# Antibody Fv variants against a Gemmatimonadota DUF2171 domain-containing protein

Target sequence: MSHVFHPGHHALHGITVVLETHGAETFVGRFDSEDTEGVHMLDVGVHDGGAAVSKEEYIRRSAKFGIRADRKHLVVPKDAVARITPLGELGG

Starting Fv, with each chain numbered sequentially: VH: QVQLVESGGGLIQPGGSLRLSCAASGFTFSDYRMSWVRQAPGKGLEWVSVIYANGNTYYADSVKGRFTISRDNSKNTLYLQMNSLRAEDTAVYYCARLISPVNKDAYWGQGTLVTVSS VL: QSALTQPPSASGSPGQSVTISCTGTSSDVRYLGGVSWYQQHPGKAPKLMIYEASERASGVPDRFSGSKSGNTASLTVSGLQAEDEADYYCSSKNLITSKLVFGGGTKLTVL

Backbone model:
Amino acid sequence: MSHVFHPGHHALHGITVVLETHGAETFVGRFDSEDTEGVHMLDVGVHDGGAAVSKEEYIRRSAKFGIRADRKHLVVPKDAVARITPLGELGG
Amino acid sequence: QVQLVESGGGLIQPGGSLRLSCAASGFTFSDYRMSWVRQAPGKGLEWVSVIYANGNTYYADSVKGRFTISRDNSKNTLYLQMNSLRAEDTAVYYCARLISPVNKDAYWGQGTLVTVSS
Amino acid sequence: QSALTQPPSASGSPGQSVTISCTGTSSDVRYLGGVSWYQQHPGKAPKLMIYEASERASGVPDRFSGSKSGNTASLTVSGLQAEDEADYYCSSKNLITSKLVFGGGTKLTVL
């Protein structure tokens, strides 16, 4: 499956996802929608790629303990999106 | 109380070098990304560089290759090594803990003046 | 290169409202909700007023408000007071390059 996200009515609506960017940040939160501005997410925890906790550990903690939201709403431009994966598929 | 205090500014000739320091207190320094932001006299703010908690660094194009940001977490100190200085580097240099995805405040030092002039 | 464009000046009379714009390109303002606004009085360090486009920083009066629509963020100062006379800068981070950028600044004059 391509890592490129496609717009429109989406099967991921309401699902908690891991959105990996091409840059330093990874977002874990509820997928809301996609439009011309990008992917809309709600109640988003943010992993800063420069943080001491690794991305993989952050995702693992999010799957195990839930998300502590850093942002209520976030829109990620489409060209910054590397991959979107449901959090349940990554839980350990 | 968060405090950031810059030092090391002064007058230097073009082509010279200076190292700026920023002493931090009032927070767990090693947990935070730290930035340098400069402001030429009478001009706007220009971001210079950031160093992340894990040591990753990023630079504005105007200084890349000439400036090096670094930190010493054991001394709670941020540094900016400035080499090959040019007249356009003349500015007040601020040490800053800027907002990030996980912290919603910002703190700035008082600034230190660097003047590059013959 | 500033990726964020602000008008160089703005003005209003005491008690009025002024809106300062900050416009970028989609490639330079792609960090969502991350637009911040700083106030700077002469000789002083900048002070954070607004973060995440619309959230007031601690201790900032509610007459300062922010919004964003498309590639434009706006700072609105209502009930203008003399102490609001200052330079205002927007700032954003590029999600791909991790570089921060400031707008060119707007000098707000209270008439």

All structures, and all judgments of whether binding rose, fell or held, were computed rather than measured.

## The light-chain loops and heavy CDR-H2

The first variant combined light tyrosine 31 to asparagine, glycine 34 to asparagine and serine 98 to glycine, and was predicted to bind far worse than the start. Light Tyr31 had hydrogen-bonded to target Arg71, while the other two residues had made little or no contact. No reliable complex emerged, so the loss could not be traced to one replacement.

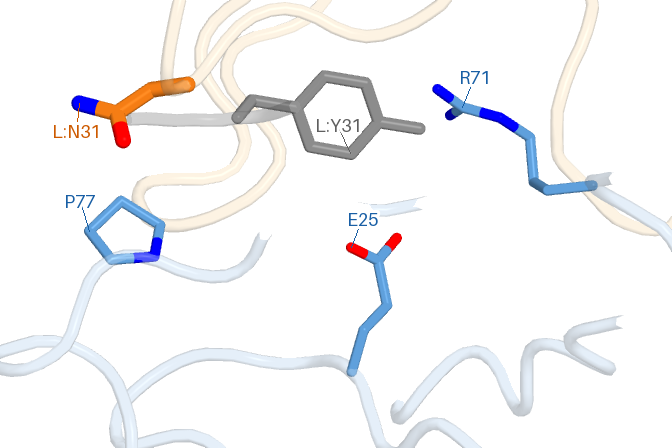
Light tyrosine 31 to asparagine near target Glu25, Arg71 and Pro77, with the old side chain gray, the new one orange and target residues blue. Here and below, any dashes link polar atoms that lie close in one sampled model; a bond that most other predictions lack is treated as absent in the text.

Heavy isoleucine 99 to proline, with light glycine 33 to phenylalanine and alanine 53 to valine, was flagged as probably neutral for affinity. Light Gly33 had only grazed target Arg71, whereas phenylalanine packed against Phe27, Arg71 and Leu74. Light Tyr31 also gained contact with target Asp79, and the other replaced positions stayed off the target. The added contact brought no net benefit in this combination.

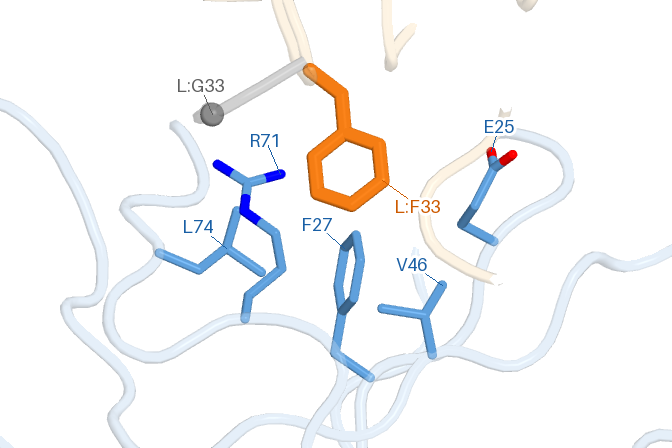
Light glycine 33 to phenylalanine near target Phe27, Arg71 and Leu74, with the old binder overlaid on the new pose.

With heavy asparagine 54 to tyrosine, light arginine 30 to alanine and light tyrosine 31 to glutamate in place, predicted binding stayed level. Heavy Tyr54 exchanged backbone hydrogen bonds at target Gly49 and Gly50 for bonds at Ala52, Val53 and Ser54. Light Ala30 gave up a salt bridge to target Asp79 and rested on Pro77, while light Glu31 formed a salt bridge to target Arg71. Gains and losses may have cancelled.

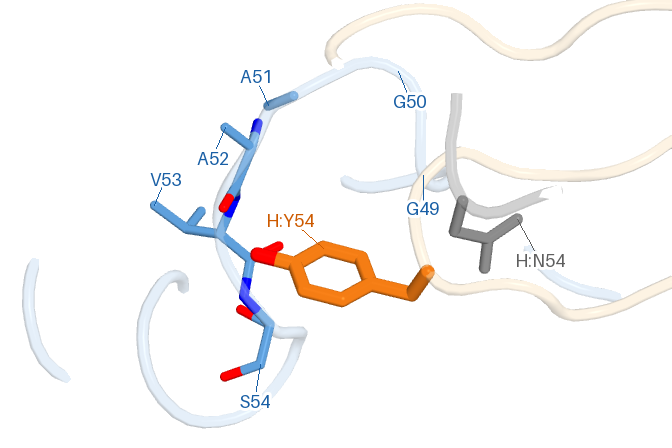
Heavy asparagine 54 to tyrosine beside the target stretch from Gly49 to Ser54.

Heavy asparagine 54 to aspartate, on its own, made for a worse predicted binder. The hydrogen bonds to target Gly49 and Gly50 disappeared, leaving only marginal contact with Gly49. Unlike asparagine and tyrosine, aspartate has no side-chain donor for a backbone carbonyl, and its charge may have been unwelcome near target Asp48.

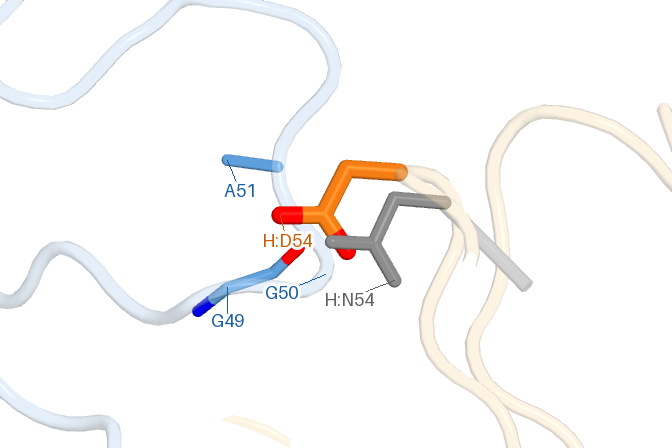
Heavy asparagine 54 to aspartate beside target Gly49, Gly50 and Ala51.

Upon replacement of heavy alanine 53 with glycine, heavy tyrosine 58 with lysine and light tyrosine 31 with leucine, the complex was predicted to form less readily. The heavy residues had made little or no contact, and leucine could not reproduce the tyrosine hydrogen bond to target Arg71. The pose was too uncertain to identify a cause.

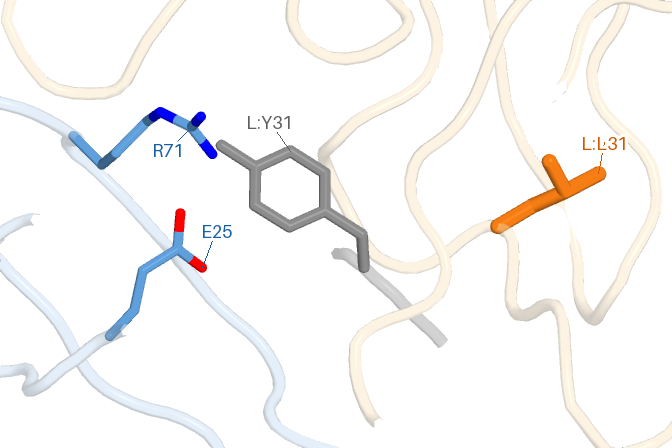
Light tyrosine 31 to leucine near target Glu25 and Arg71, with the variant overlaid on the earlier pose.

## Heavy CDR-H3 and the surface around target Phe27

As for heavy isoleucine 99 to alanine, the variant was predicted to bind about as well as the start, still the current lead. Neither side chain made lasting contact with the target.

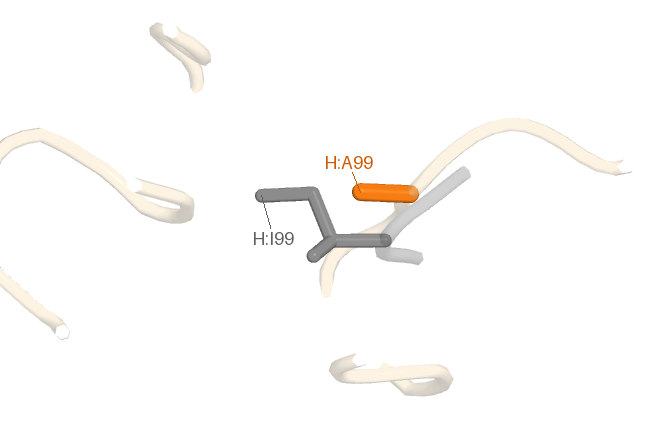
Heavy isoleucine 99 to alanine, with no target residue near enough to draw.

Light leucine 32 to tyrosine registered as a likely neutral change in predicted affinity. Leucine had made no stable contact, whereas the ring lay against target Phe27 and Leu74, and light Arg30 gained a salt bridge to target Glu37. The contacts did not explain the lack of improvement.

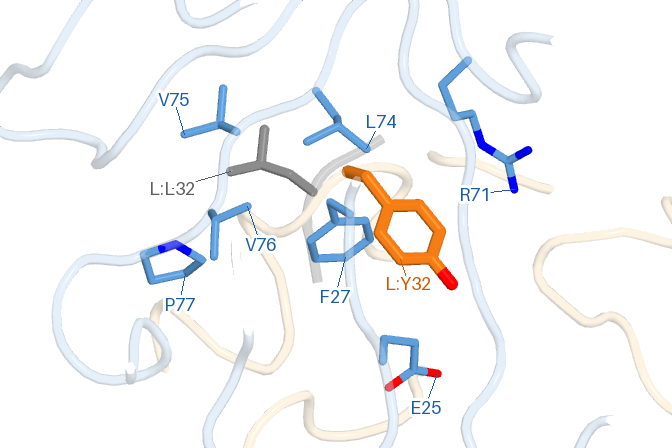
Light leucine 32 to tyrosine near target Phe27, Leu74 and Pro77.

With heavy proline 101 to methionine in place, predicted binding rose, and this variant became the current lead. Proline had packed against target Glu25 and Val46. Methionine kept Val46 and reached Phe27, Arg71 and Leu74. Its long, flexible, nonpolar side chain probably suited this largely hydrophobic patch, which includes the hydrocarbon stem of the arginine.

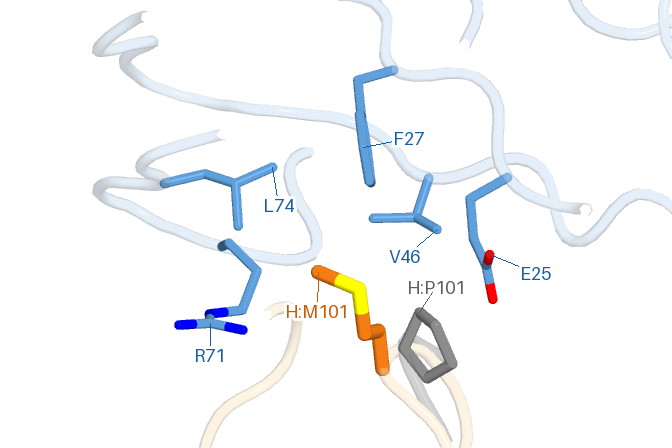
Heavy proline 101 to methionine among target Glu25, Phe27, Val46, Arg71 and Leu74.

Light serine 27 to lysine left predicted binding essentially unchanged from the current lead. Serine had only brushed target Pro77 and Asp79, and lysine made no lasting contact, so its charge found no partner.

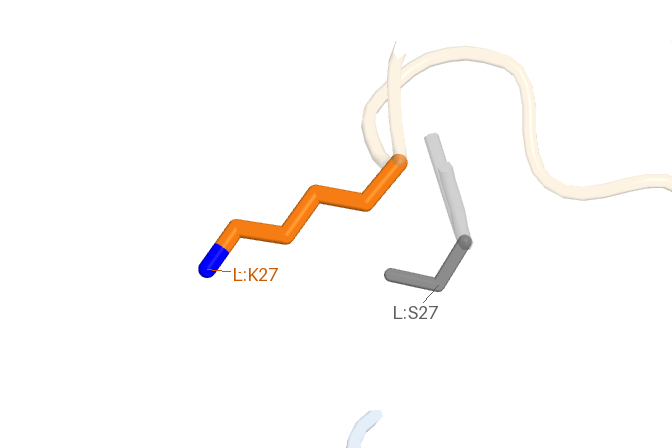
Light serine 27 to lysine, with the old binder overlaid on the new pose and no target residue near enough to draw.

After light glutamate 52 to tyrosine, the complex was predicted to form about as readily as before. Both side chains lay against target Arg71, suggesting that a negative charge was not essential here. Light Leu32 and Leu95 gained packing, while heavy Lys104 lost a hydrogen bond to the backbone of target Asp70.

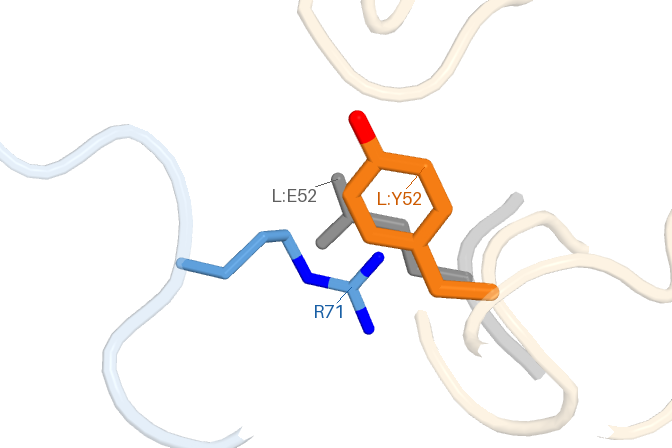
Light glutamate 52 to tyrosine beside target Arg71.

As for heavy methionine 101 to valine, the variant was predicted to bind worse. Valine retained target Val46 and Arg71 but lost Phe27 and Leu74, the hydrophobic residues that proline had also missed. Reach therefore appeared to matter as well as nonpolar character, and methionine was kept.

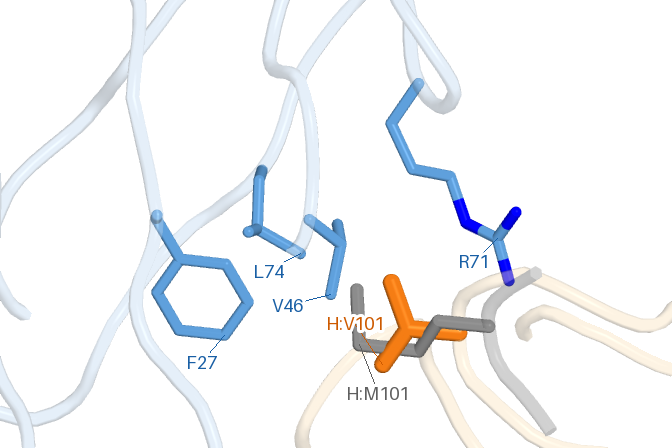
Heavy methionine 101 to valine near target Phe27, Val46, Arg71 and Leu74.

## Light CDR-L3 and the heavy-chain loops

Light isoleucine 96 to alanine was flagged as a possible affinity gain and became the current lead, retaining heavy Met101. Isoleucine had packed against target Asp79 and Ala80, while alanine kept only Ala80. Elsewhere, heavy Arg33 gained a hydrogen bond to the backbone of target Asp48, and heavy Tyr52 and Ala53 shifted from target Gly50 to Gly49. Removing bulk beside an acidic residue may have let the Fv settle more favorably.

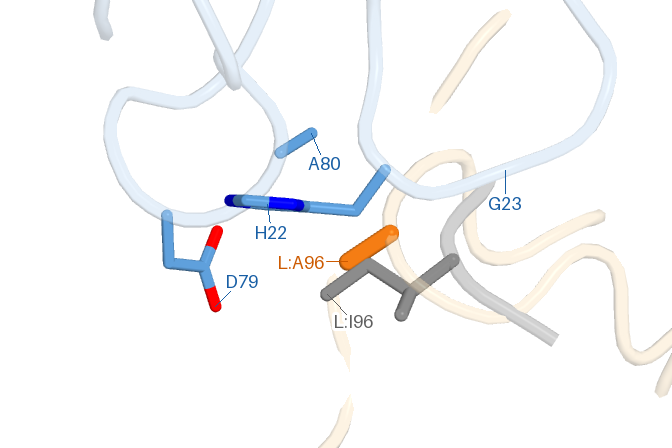
Light isoleucine 96 to alanine near target His22, Gly23, Asp79 and Ala80.

With heavy tyrosine 52 to leucine, light tyrosine 31 to lysine and light lysine 93 to tyrosine in place, predicted binding rose, and all were carried into the current lead. Light Tyr93 exchanged a salt bridge to target Glu25 for a hydrogen bond and packing, and heavy Met101 also came to rest on Glu25. Heavy Leu52 only grazed target Ala24, Asp48 and Gly49, where tyrosine had packed, but heavy Ala53 and Asn54 gained packing on target Ala51 and Gly49. Light position 31 went from no stable contact to brushing target Val75. A closer fit around Glu25 was a plausible explanation, although no replacement could be credited alone.

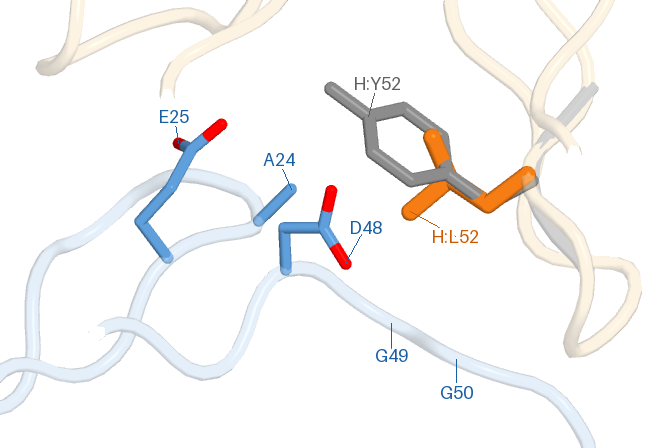
Heavy tyrosine 52 to leucine near target Ala24, Asp48, Gly49 and Gly50.

Heavy isoleucine 99 to alanine, now made in this lead, gave a far worse predicted binder. Again neither residue contacted the target, but heavy Arg33 lost its hydrogen bond to the backbone of target Asp48, and heavy Asn54 lost its hold on target Gly49. Because the same replacement had been neutral earlier, isoleucine may have supported a loop arrangement on which this lead had come to depend.

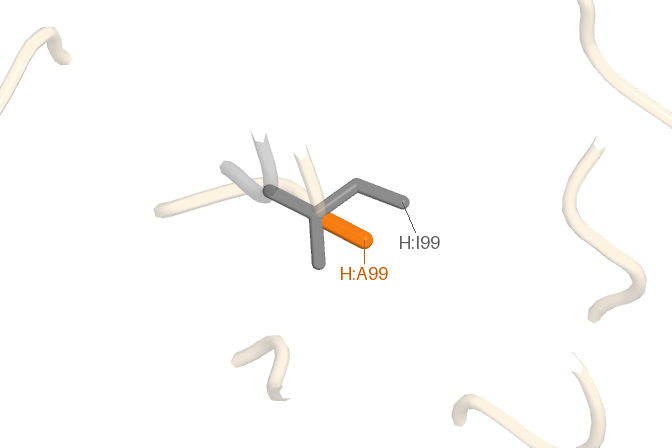
Heavy isoleucine 99 to alanine in the current lead, with no target residue near enough to draw.

Upon heavy valine 102 to leucine, the complex was predicted to form about as readily. Leucine kept the packing against target Val46 and Asp70 and added Asp48. A nonpolar side chain may have had little to gain from touching another acidic residue.

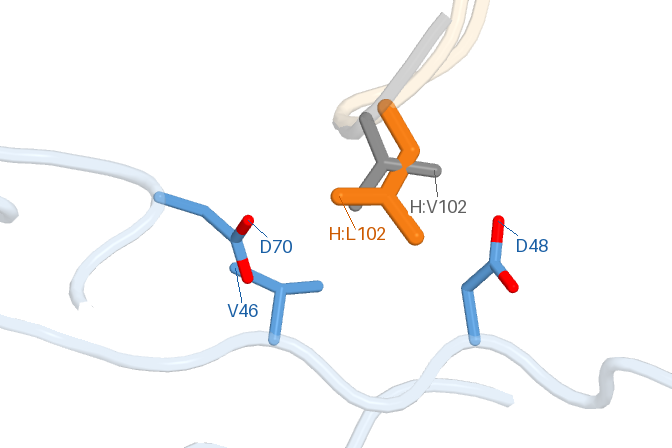
Heavy valine 102 to leucine near target Val46, Asp48 and Asp70.

## The contacts around target Ala24 and Glu25

As for heavy arginine 33 to glutamate, heavy tyrosine 58 to phenylalanine and light glycine 33 to tyrosine together, the variant was predicted to bind far worse. Heavy Arg33 had formed salt bridges with target Glu25 and Asp48, heavy Tyr58 had rested on target Ala24, and light Gly33 had grazed target Arg71. No dependable pose was found. Placing an acid between two acids was the likeliest cause, but that replacement was not tested alone.

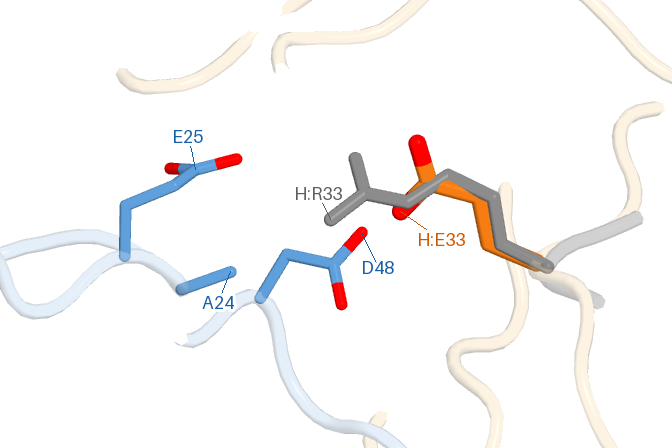
Heavy arginine 33 to glutamate near target Ala24, Glu25 and Asp48, with the variant overlaid on the earlier pose.

Heavy leucine 52 to methionine, with light lysine 31 to asparagine and serine 98 to arginine, was flagged for a large predicted loss of affinity. Light Arg98 packed against target Ala24 in place of the serine's hydrogen bond to that backbone. Heavy Met52 lay on target Gly50, and light Asn31 made no stable contact. The pose shifted, and heavy Arg33 lost its salt bridge to target Glu25 and its backbone bond at Asp48. New heavy-chain hydrogen bonds at target Gly49 and Gly50 apparently did not compensate.

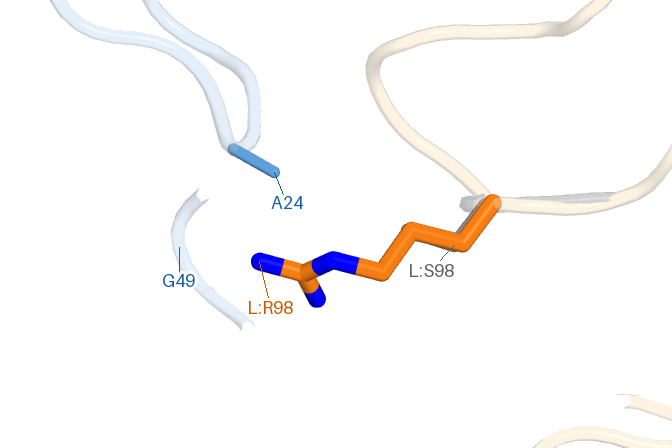
Light serine 98 to arginine near target Ala24 and Gly49, with the old binder overlaid on the new pose.

With heavy leucine 52 to isoleucine, light tyrosine 93 to leucine and light leucine 95 to valine in place, predicted binding fell sharply. Light Leu93 lost the hydrogen bond and most of the contact with target Glu25. Light Val95 kept Glu25 but lost target Phe27 and a backbone hydrogen bond with Gly23. Heavy Ile52 packed more closely on target Ala24 and Gly49, while heavy Met101 left Glu25. The combination probably loosened the fit around that glutamate.

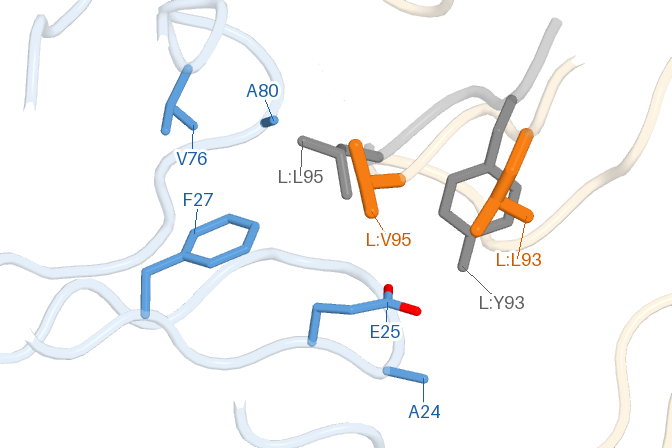
Light leucine 95 to valine and tyrosine 93 to leucine near target Ala24, Glu25, Phe27 and Ala80.

## The resulting interface

The best design overall carried heavy Leu52 and Met101 with light Lys31, Tyr93 and Ala96. It was predicted to bind far better than the start, with a confidently modelled interface.

Final Fv: VH: QVQLVESGGGLIQPGGSLRLSCAASGFTFSDYRMSWVRQAPGKGLEWVSVILANGNTYYADSVKGRFTISRDNSKNTLYLQMNSLRAEDTAVYYCARLISMVNKDAYWGQGTLVTVSS VL: QSALTQPPSASGSPGQSVTISCTGTSSDVRKLGGVSWYQQHPGKAPKLMIYEASERASGVPDRFSGSKSGNTASLTVSGLQAEDEADYYCSSYNLATSKLVFGGGTKLTVL

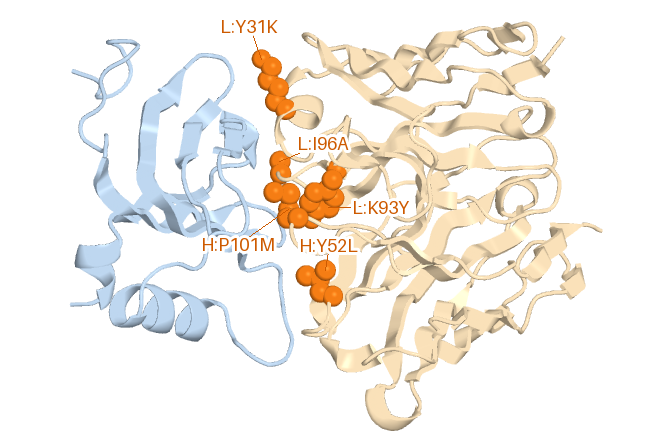
The final complex, with the target pale blue, the binder pale orange and side chains that differ from the start shown as orange spheres.

The predictions favored a long, flexible, nonpolar side chain at heavy 101, reaching target Phe27 and Leu74, and a small one at light 96 beside target Asp79 and Ala80. Both preferences rested on single replacements. Combined variants also supported a positive charge at heavy 33 between target Glu25 and Asp48, a hydrogen-bonding ring at light 93 against Glu25, and leucine at light 95 against Phe27. Heavy Asn54 and light Ser98 held the target backbone at Gly49 and Ala24, while light 52 accepted either glutamate or tyrosine beside target Arg71.

The predictions argued against shortening heavy 101, placing an acid at heavy 54 or, probably, heavy 33, and trimming heavy Ile99 in the improved design, even though it made no stable target contact. Extra contact from a ring at light 32 or a longer side chain at heavy 102 brought no predicted gain.